Q: The target is a bacterial protein containing DUF497, with the sequence: MLFLYHLDVEFEFDPQKNETNKEKHSIDFETVKKLWAGFSVEFAVEHPIENRFAIIGKIEGKFYTAIYTLREERIRIISCRRSRTKEIKLYEKNFQKTKNT

The starting design is this nanobody: QVQLVESGGGLVQAGGSLRLSCAASGSLSEKLIMGWYRQAPGKERELVAAIFRFGSTSYADSVKGRFTISRDNAKNTVYLQMNSLKPEDTAVYYCNFLVRYVTGGRVTLRHYWGKGTPVTVSS

Here is the predicted structure of the unmutated complex.
């Protein structure tokens, strides 16, 4: 690991969903926490029951999109998969905006 | 130390409007999320509105169309415009920033909370 991280925000998730996500998408939710450690792009997503959000970022050179919700001071991770082309383009567009010196 | 200070709360009649402000004192790193929560007596604190670093917004269903979140990043300030207020909006309103710090290869995420500003909507 080239850099260490310390997160003073708490994460939570359903252990069964974590196992299902690992089987289906080859990433577990402990690893998904790394999306908050680097550059990321976040936005609201529609959900019929609760407010949900997406975070797009890179973990070890690969693009991932995770779905999460906010539970007071906790980030609840719901799912994570490889990013789709439109999500990667959105990430790159916003990354370019931050490269000005 | 960073402190968040809310203002703009108070007593208002139903149908009225209020504008809440929340400003950070001190220097902040990257603000990932700026938002407003509220807590009514005997209830859990709930997210009311959030604005993300690149401008996406989210609202609780109960306030959509009536409340508008906005910000001034240069002043480290977030606003909540509350229109068409209802007695059900009565609560203490708290602002919250989620901030990311990167120092010497370490990354820290930190929540900052204001002390809250009371809003009372009378019928």
């Amino acid at each position: 690991m080239l850099f260490l991280y310390h997160l003073d925000v708490e994460f939570e998730f359903d252990p069964q969903k974590n196992e299902t996500n690992k089987e289906k998408h080859s990433i577990d939710f402990e690893t998904v926490k790394k999306l908050w450690a680097g550059f990321s792009v976040e936005f609201a997503v529609e959900h019929p029951i609760e407010n949900r959000f997406a975070i797009i970022g890179k973990i070890e050179g690969k693009f991932y999109t995770a779905i999460y919700t906010l539970r007071e001071e906790r980030i609840r991770i719901i799912s994570c998969r490889r990013s789709r082309t439109k999500e990667i383009k959105l990430y790159e567009k916003n990354f370019q905006k931050t490269k000005n010196t | 130390q960073v402190q968040l200070v809310e203002s703009g709360g108070g007593l208002v009649q139903a149908g009225g409007s209020l504008r809440l402000s929340c400003a950070a004192s001190g220097s902040l790193s990257e603000k990932l999320i700026m938002g407003w929560y509220r807590q009514a007596p005997g209830k859990e604190r709930e997210l009311v509105a959030a604005i993300f670093r690149f401008g996406s917004t989210s609202y609780a269903d109960s306030v959509k169309g009536r409340f508008t979140i906005s910000r001034d990043n240069a002043k480290n300030t977030v606003y909540l415009q509350m229109n068409s207020l209802k007695p059900e909006d009565t609560a203490v309103y708290y602002c919250n920033f989620l901030v990311r710090y990167v120092t010497g290869g370490r990354v820290t995420l930190r929540h900052y909370w204001g002390k809250g500003t009371p809003v009372t909507v009378s019928s």

A: Every structure and binding outcome here is computed rather than measured.

Q: Numbering sequentially along each chain, the binder's Phe52 in CDR2 rests against target Glu42, Phe43 and Phe53. Does p.Phe52Leu leave binding intact?

A: Yes, and it is predicted to improve it. Leucine keeps those contacts, while binder Ile33 now meets target Leu70 and binder Ala50 meets target Phe53. A smaller hydrophobic side chain may let the surfaces settle closer together. This mutant becomes the working design.

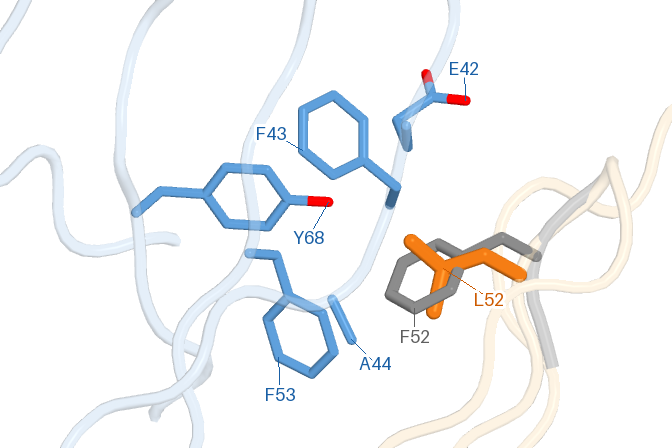
Binder substitution p.Phe52Leu, old side chain gray and new orange, with target Glu42, Phe43, Ala44, Phe53 and Tyr68 in blue. Throughout, dashed lines are the polar contacts of just the one model drawn; the text goes by what most predictions agree on, which may be fewer bonds.

Q: Binder Ser58, also in CDR2, hydrogen-bonds to target Asn51 and touches Phe53. I'm curious whether p.Ser58Gly holds the target more firmly than the working design does.

A: No, less firmly, the predictions say. Glycine only grazes target Ala44 and Asn51. With no side chain it offers neither the hydrogen bond nor the packing, which probably explains the loss.

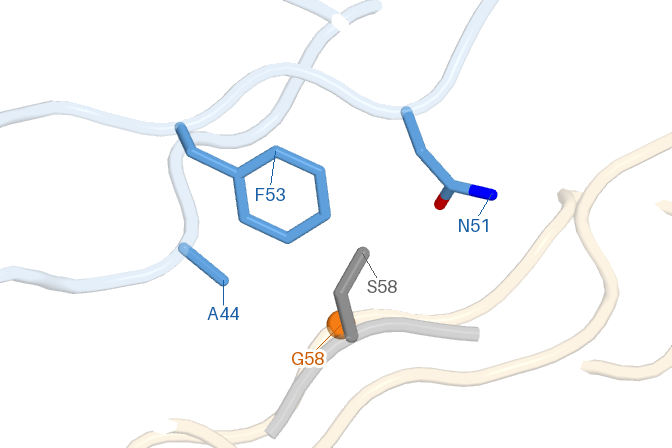
Substitution p.Ser58Gly beside target Ala44, Asn51 and Phe53.

Q: In CDR3, binder Leu109 nestles against target Leu7, Val9 and Trp36. Is binding preserved, improved or reduced following p.Leu109Arg?

A: Greatly reduced, by prediction. The mutant cannot be placed on the target with confidence, so its contacts are uncertain. This hydrophobic patch is likely a poor home for a charge.

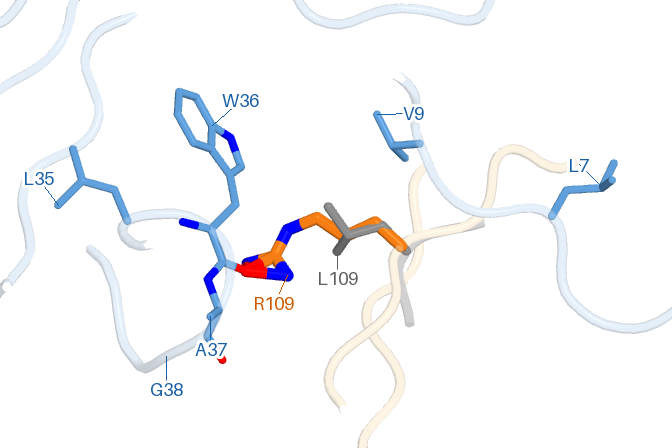
Substitution p.Leu109Arg among target Leu7, Val9, Leu35, Trp36, Ala37 and Gly38.

Q: Does p.Leu109Gln, an uncharged replacement for that same leucine, leave binding intact?

A: No, it severely impairs predicted binding. Glutamine still touches target Val9 and Trp36 and hydrogen-bonds to the Trp36 backbone, but loses Leu7. The patch appears to dislike polarity even without charge, and a hydrogen bond does not compensate. Leu109 stays.

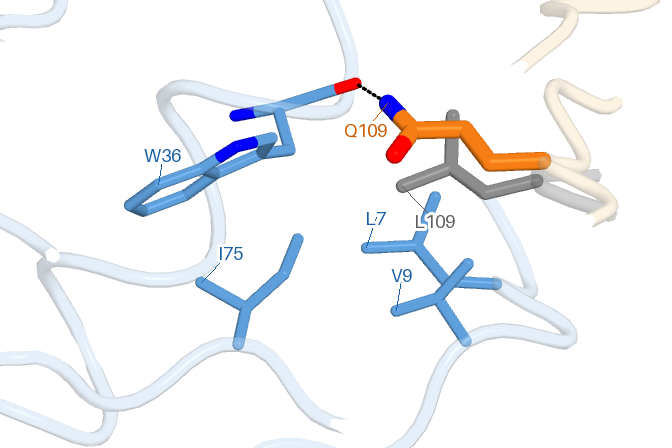
Substitution p.Leu109Gln beside target Leu7, Val9, Trp36 and Ile75.

Q: Back at binder Ser58, with its bond to target Asn51 and its contact with Phe53, does p.Ser58Val give a firmer hold than the working design?

A: No, the modelled hold is less firm. Valine lies against target Ala44, Asn51 and Phe53, but has no hydroxyl to bond with, and the backbone of binder Tyr59 also loses its hydrogen bond to Asn51. The modest extra packing seems too little to repay those losses.

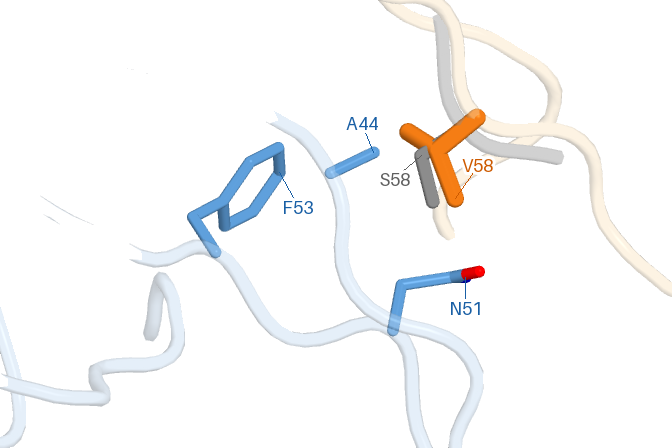
Substitution p.Ser58Val with target Ala44, Asn51 and Phe53.

Q: Binder Arg100, in CDR3, hydrogen-bonds to the backbone of target Gly38. Is binding preserved, improved or reduced after p.Arg100Ala?

A: Sharply reduced in the prediction. Alanine makes no lasting contact and the binder shifts on the target. Binder Arg106 leaves target His6, and binder Leu109 leaves Leu7, though it gains a backbone bond with Val9. The long arginine may be a tether that keeps the loop in place.

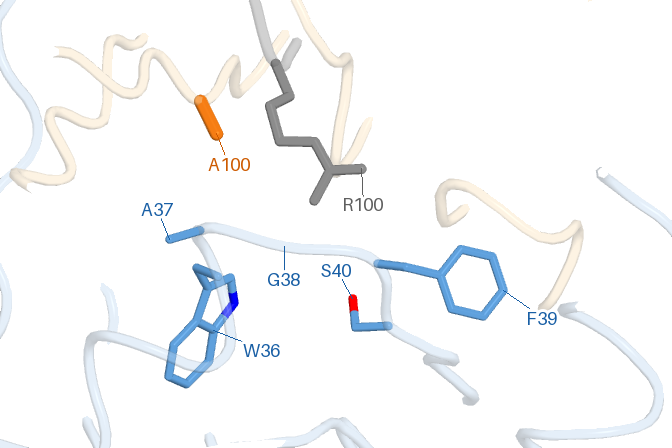
Substitution p.Arg100Ala near target Trp36, Ala37, Gly38, Phe39 and Ser40.

Q: Binder Lys31, in CDR1, has no consistent contact with the target. Does p.Lys31Tyr leave binding intact?

A: Yes, predicted binding is essentially untouched. Tyrosine does not engage the target either, which probably explains why so different a side chain matters so little. The working design keeps lysine.

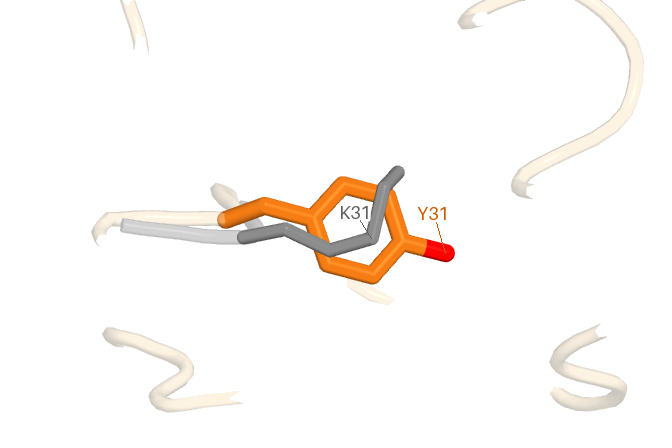
Substitution p.Lys31Tyr, with no target residue near enough to draw.

Q: Binder His111, in CDR3, sits against target Val9 and Glu73. I'd appreciate your insight on whether p.His111Phe leaves the target more firmly bound.

A: Yes, more firmly, as computed. Phenylalanine has the same partners, so the contacts alone do not explain the gain. Its larger, less polar ring plausibly suits Val9 and the hydrocarbon part of Glu73. It joins Leu52 in the working design.

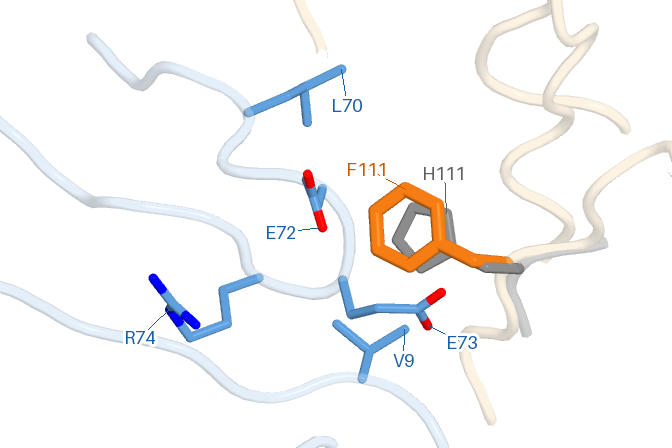
Substitution p.His111Phe beside target Val9, Leu70, Glu72, Glu73 and Arg74.

Q: Binder Thr103 is in CDR3 but stays clear of the target. Is binding preserved, improved or reduced following p.Thr103Ser?

A: Preserved, according to the model. Serine also stays clear, so the missing methyl group presumably costs nothing at the interface. With no gain, threonine remains.

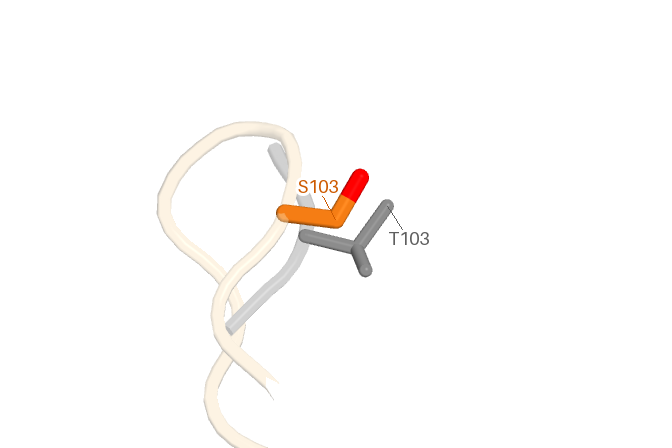
Substitution p.Thr103Ser, with no target residue close enough to show.

Q: Binder Ser29, in CDR1, has no regular partner on the target. Does binding survive p.Ser29Gly?

A: Yes, it is expected to be essentially unchanged. Glycine finds no partner either, and any added loop flexibility seems harmless. The substitution is not carried forward.

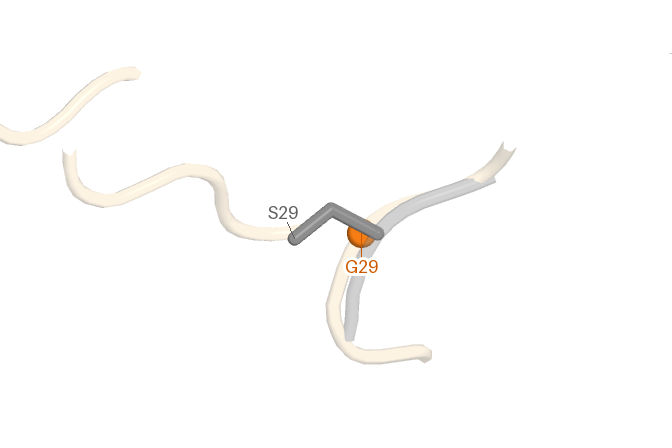
Substitution p.Ser29Gly, too far from the target for any of its residues to be drawn.

Q: Binder Ser56, in CDR2, touches target Phe43 and hydrogen-bonds to the Ala44 backbone. Is the target held more firmly with p.Ser56Asp?

A: No, just as firmly in the predictions. Aspartate reproduces both interactions, suggesting that a short side chain with an oxygen to accept a hydrogen bond serves here, charged or not. Serine is retained.

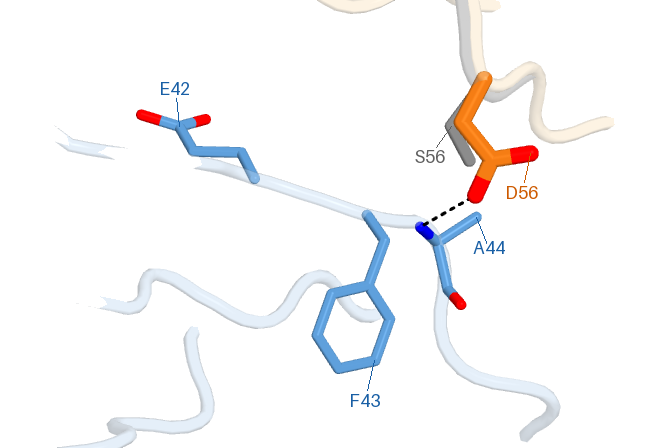
Substitution p.Ser56Asp beside target Glu42, Phe43 and Ala44.

Q: In the present working design, binder Arg100 bonds to the backbone of both Trp36 and Gly38 on the target. Is binding preserved, improved or reduced following p.Arg100Lys?

A: Preserved, by prediction. Lysine makes the same bonds. It too is long and positively charged, which likely lets it reach the backbone carbonyl oxygens and donate to them, as alanine cannot. Arginine stays in the working design.

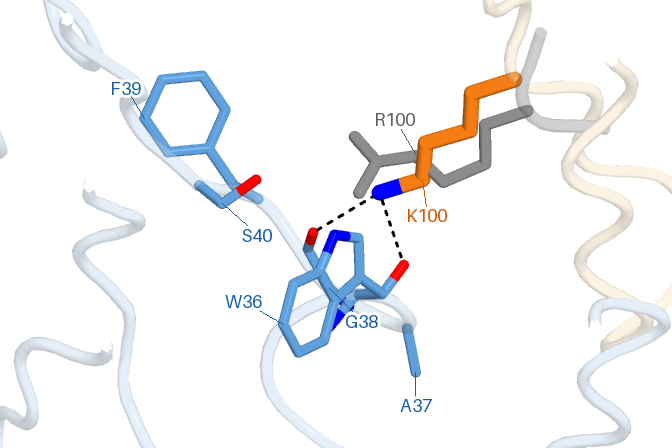
Substitution p.Arg100Lys near target Trp36, Ala37, Gly38, Phe39 and Ser40.

Q: Binder Leu52 lies against target Glu42, Phe43 and Phe53. Does p.Leu52Glu leave binding intact?

A: No, it is predicted to impair binding badly. Glutamate keeps Glu42 and Phe43 but loses Phe53. Binder Ser58 also loses target Phe53, and binder Tyr59 its bond to Asn51. A negative charge probably fares poorly between aromatic rings and the target's own glutamate.

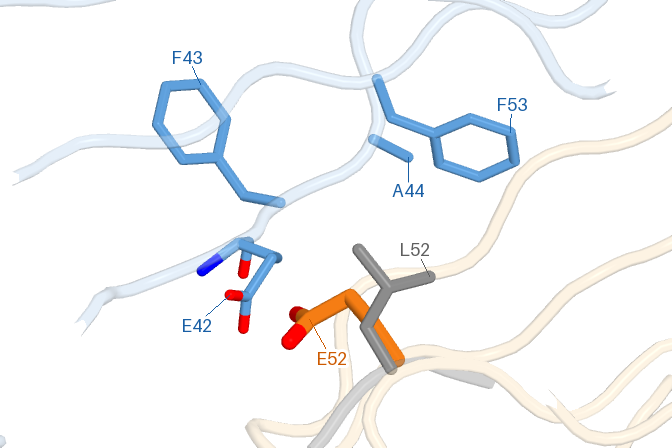
Substitution p.Leu52Glu with target Glu42, Phe43, Ala44 and Phe53.

Q: I'm curious whether p.Leu52Ile, swapping that leucine for its isomer, gives a firmer hold than the working design.

A: No, a less firm one in the model. Isoleucine touches target Glu42, Ala44 and Phe53 but misses Phe43. It branches nearer the backbone than leucine does, so shape seems to count here as well as hydrophobicity. Leu52 remains.

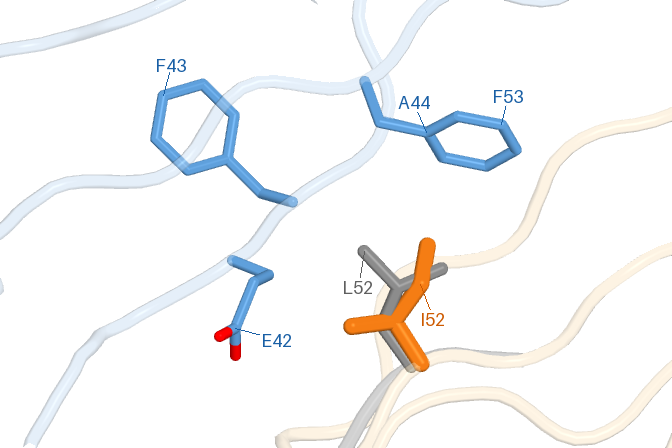
Substitution p.Leu52Ile beside target Glu42, Phe43, Ala44 and Phe53.

Q: Returning to binder Arg100 and its bonds to the target backbone at Trp36 and Gly38, is binding preserved, improved or reduced with p.Arg100Ile?

A: Predicted binding is reduced. Isoleucine merely brushes target Trp36, and its side chain cannot form hydrogen bonds. It does less harm than alanine did, but bulk is apparently no substitute for a long donor.

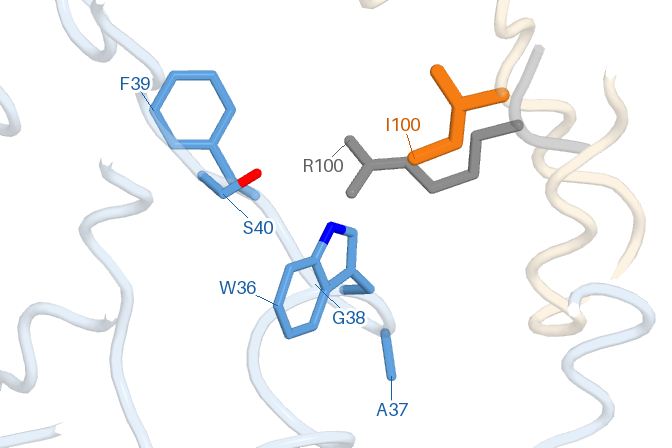
Substitution p.Arg100Ile near target Trp36, Ala37, Gly38, Phe39 and Ser40.

Q: Binder Leu32, in CDR1, makes only glancing contact with target Trp36 and Glu42. Does p.Leu32Val leave binding intact?

A: No, it impairs computed binding. The shorter valine skims Glu42 alone. Such faint contacts do not really explain the loss, though leucine may help support the neighboring loops. It is kept.

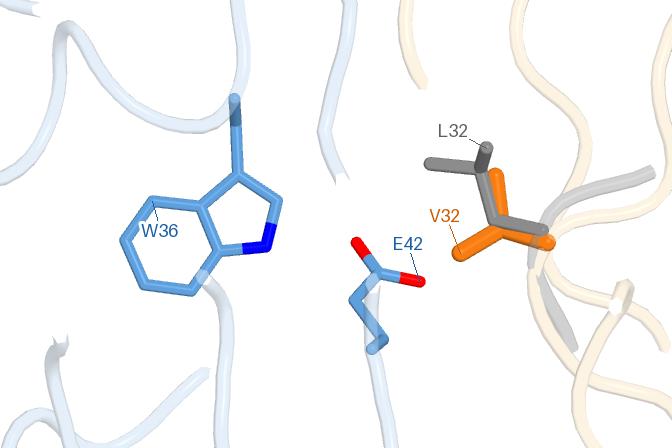
Substitution p.Leu32Val beside target Trp36 and Glu42.

Q: Binder Ser58 bonds to target Asn51 and touches Phe53. Does p.Ser58Tyr leave the target more firmly bound than the working design does?

A: Yes, more firmly, the predictions indicate. Tyrosine lies against both residues, although the hydrogen bonds to Asn51 from position 58 and binder Tyr59 are gone. Elsewhere, binder Tyr37 meets target Glu72 and binder Arg100 bonds to target Ser40. Valine gives up the same Asn51 bonds, so the broad aromatic ring probably supplies enough packing to outweigh them where valine cannot. Tyr58 enters the working design.

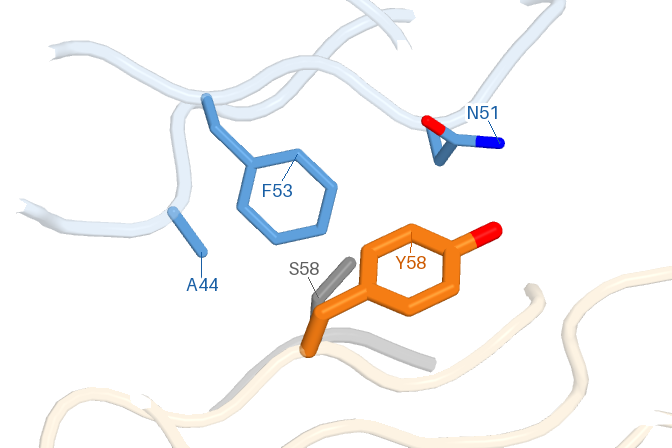
Substitution p.Ser58Tyr with target Ala44, Asn51 and Phe53.

Q: Binder Arg100 now bonds to target Ser40 as well as the Trp36 and Gly38 backbone. In this setting, is binding preserved, improved or reduced following p.Arg100Lys?

A: Preserved again in the model. Lysine keeps the backbone bonds but not the one to Ser40, which suggests that the backbone is the partner that matters. The working design still carries arginine.

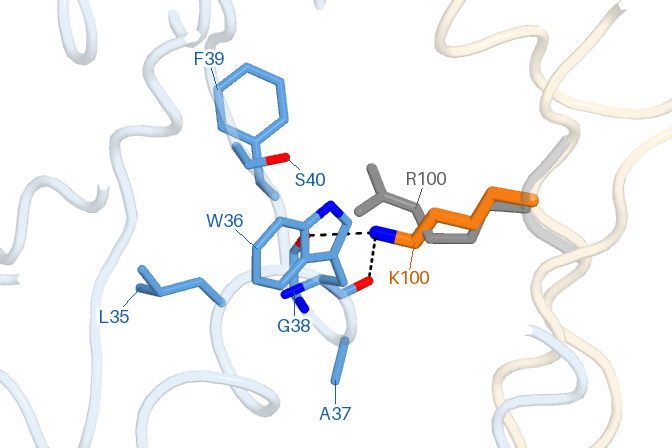
Substitution p.Arg100Lys near target Leu35, Trp36, Ala37, Gly38, Phe39 and Ser40.

Q: Binder Phe111 rests on target Val9 and Glu73. Does p.Phe111Ile leave binding intact?

A: No, it is predicted to impair it. Isoleucine touches target Glu73 and Arg74 but misses Val9. Binder Tyr37 and Arg45 also lose target Glu72, and binder Tyr58 loses Phe53, despite new contacts from CDR1. Both histidine and phenylalanine reach Val9, so a flat ring may be what spans this site. Phe111 stays.

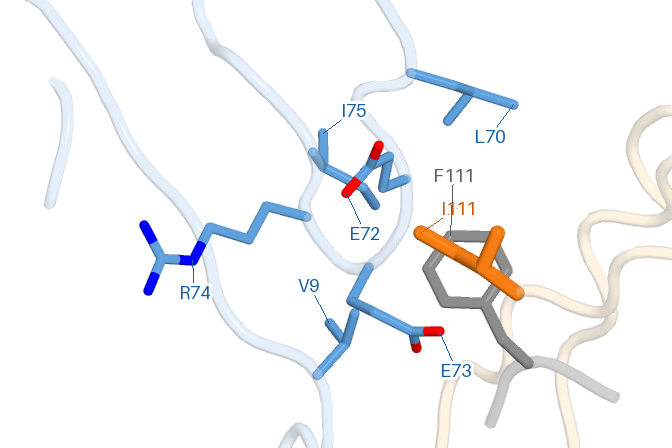
Substitution p.Phe111Ile beside target Val9, Leu70, Glu72, Glu73, Arg74 and Ile75.

Q: Which design comes out best overall?

A: The one combining p.Phe52Leu, p.His111Phe and p.Ser58Tyr. It is predicted to bind far better than the starting design, with a confidently modelled interface. Its sequence is: QVQLVESGGGLVQAGGSLRLSCAASGSLSEKLIMGWYRQAPGKERELVAAILRFGSTYYADSVKGRFTISRDNAKNTVYLQMNSLKPEDTAVYYCNFLVRYVTGGRVTLRFYWGKGTPVTVSS

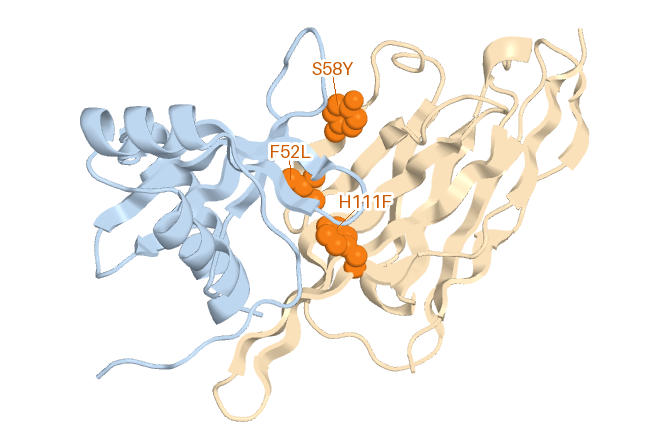
The whole final complex, target pale blue and binder pale orange, with side chains that differ from the start as orange spheres.

Q: What does this target want from a binder?

A: The predictions favor well-fitted hydrophobic packing in two regions. In CDR3, that means leucine at 109 against target Leu7, Val9 and Trp36, and phenylalanine at 111 across Val9 and Glu73. In CDR2, it means leucine at 52 against target Glu42, Phe43 and Phe53, and tyrosine at 58 over Asn51 and Phe53.

They also favor a long, positive donor at binder position 100, arginine or lysine, for the target backbone at Trp36 and Gly38. Serine or aspartate serves at 56, leucine beats valine at 32, and positions 29, 31 and 103 tolerate the changes tried. Binder Phe54, Val107, Arg110 and Trp113 also contact the target, but their importance is untested.

The predictions argue most strongly against a charged or polar side chain at 109, an acid at 52 and alanine at 100. They also disfavor glycine or valine at 58 and isoleucine at 52, 100 or 111, so hydrophobicity seems to help only when the shape suits the site.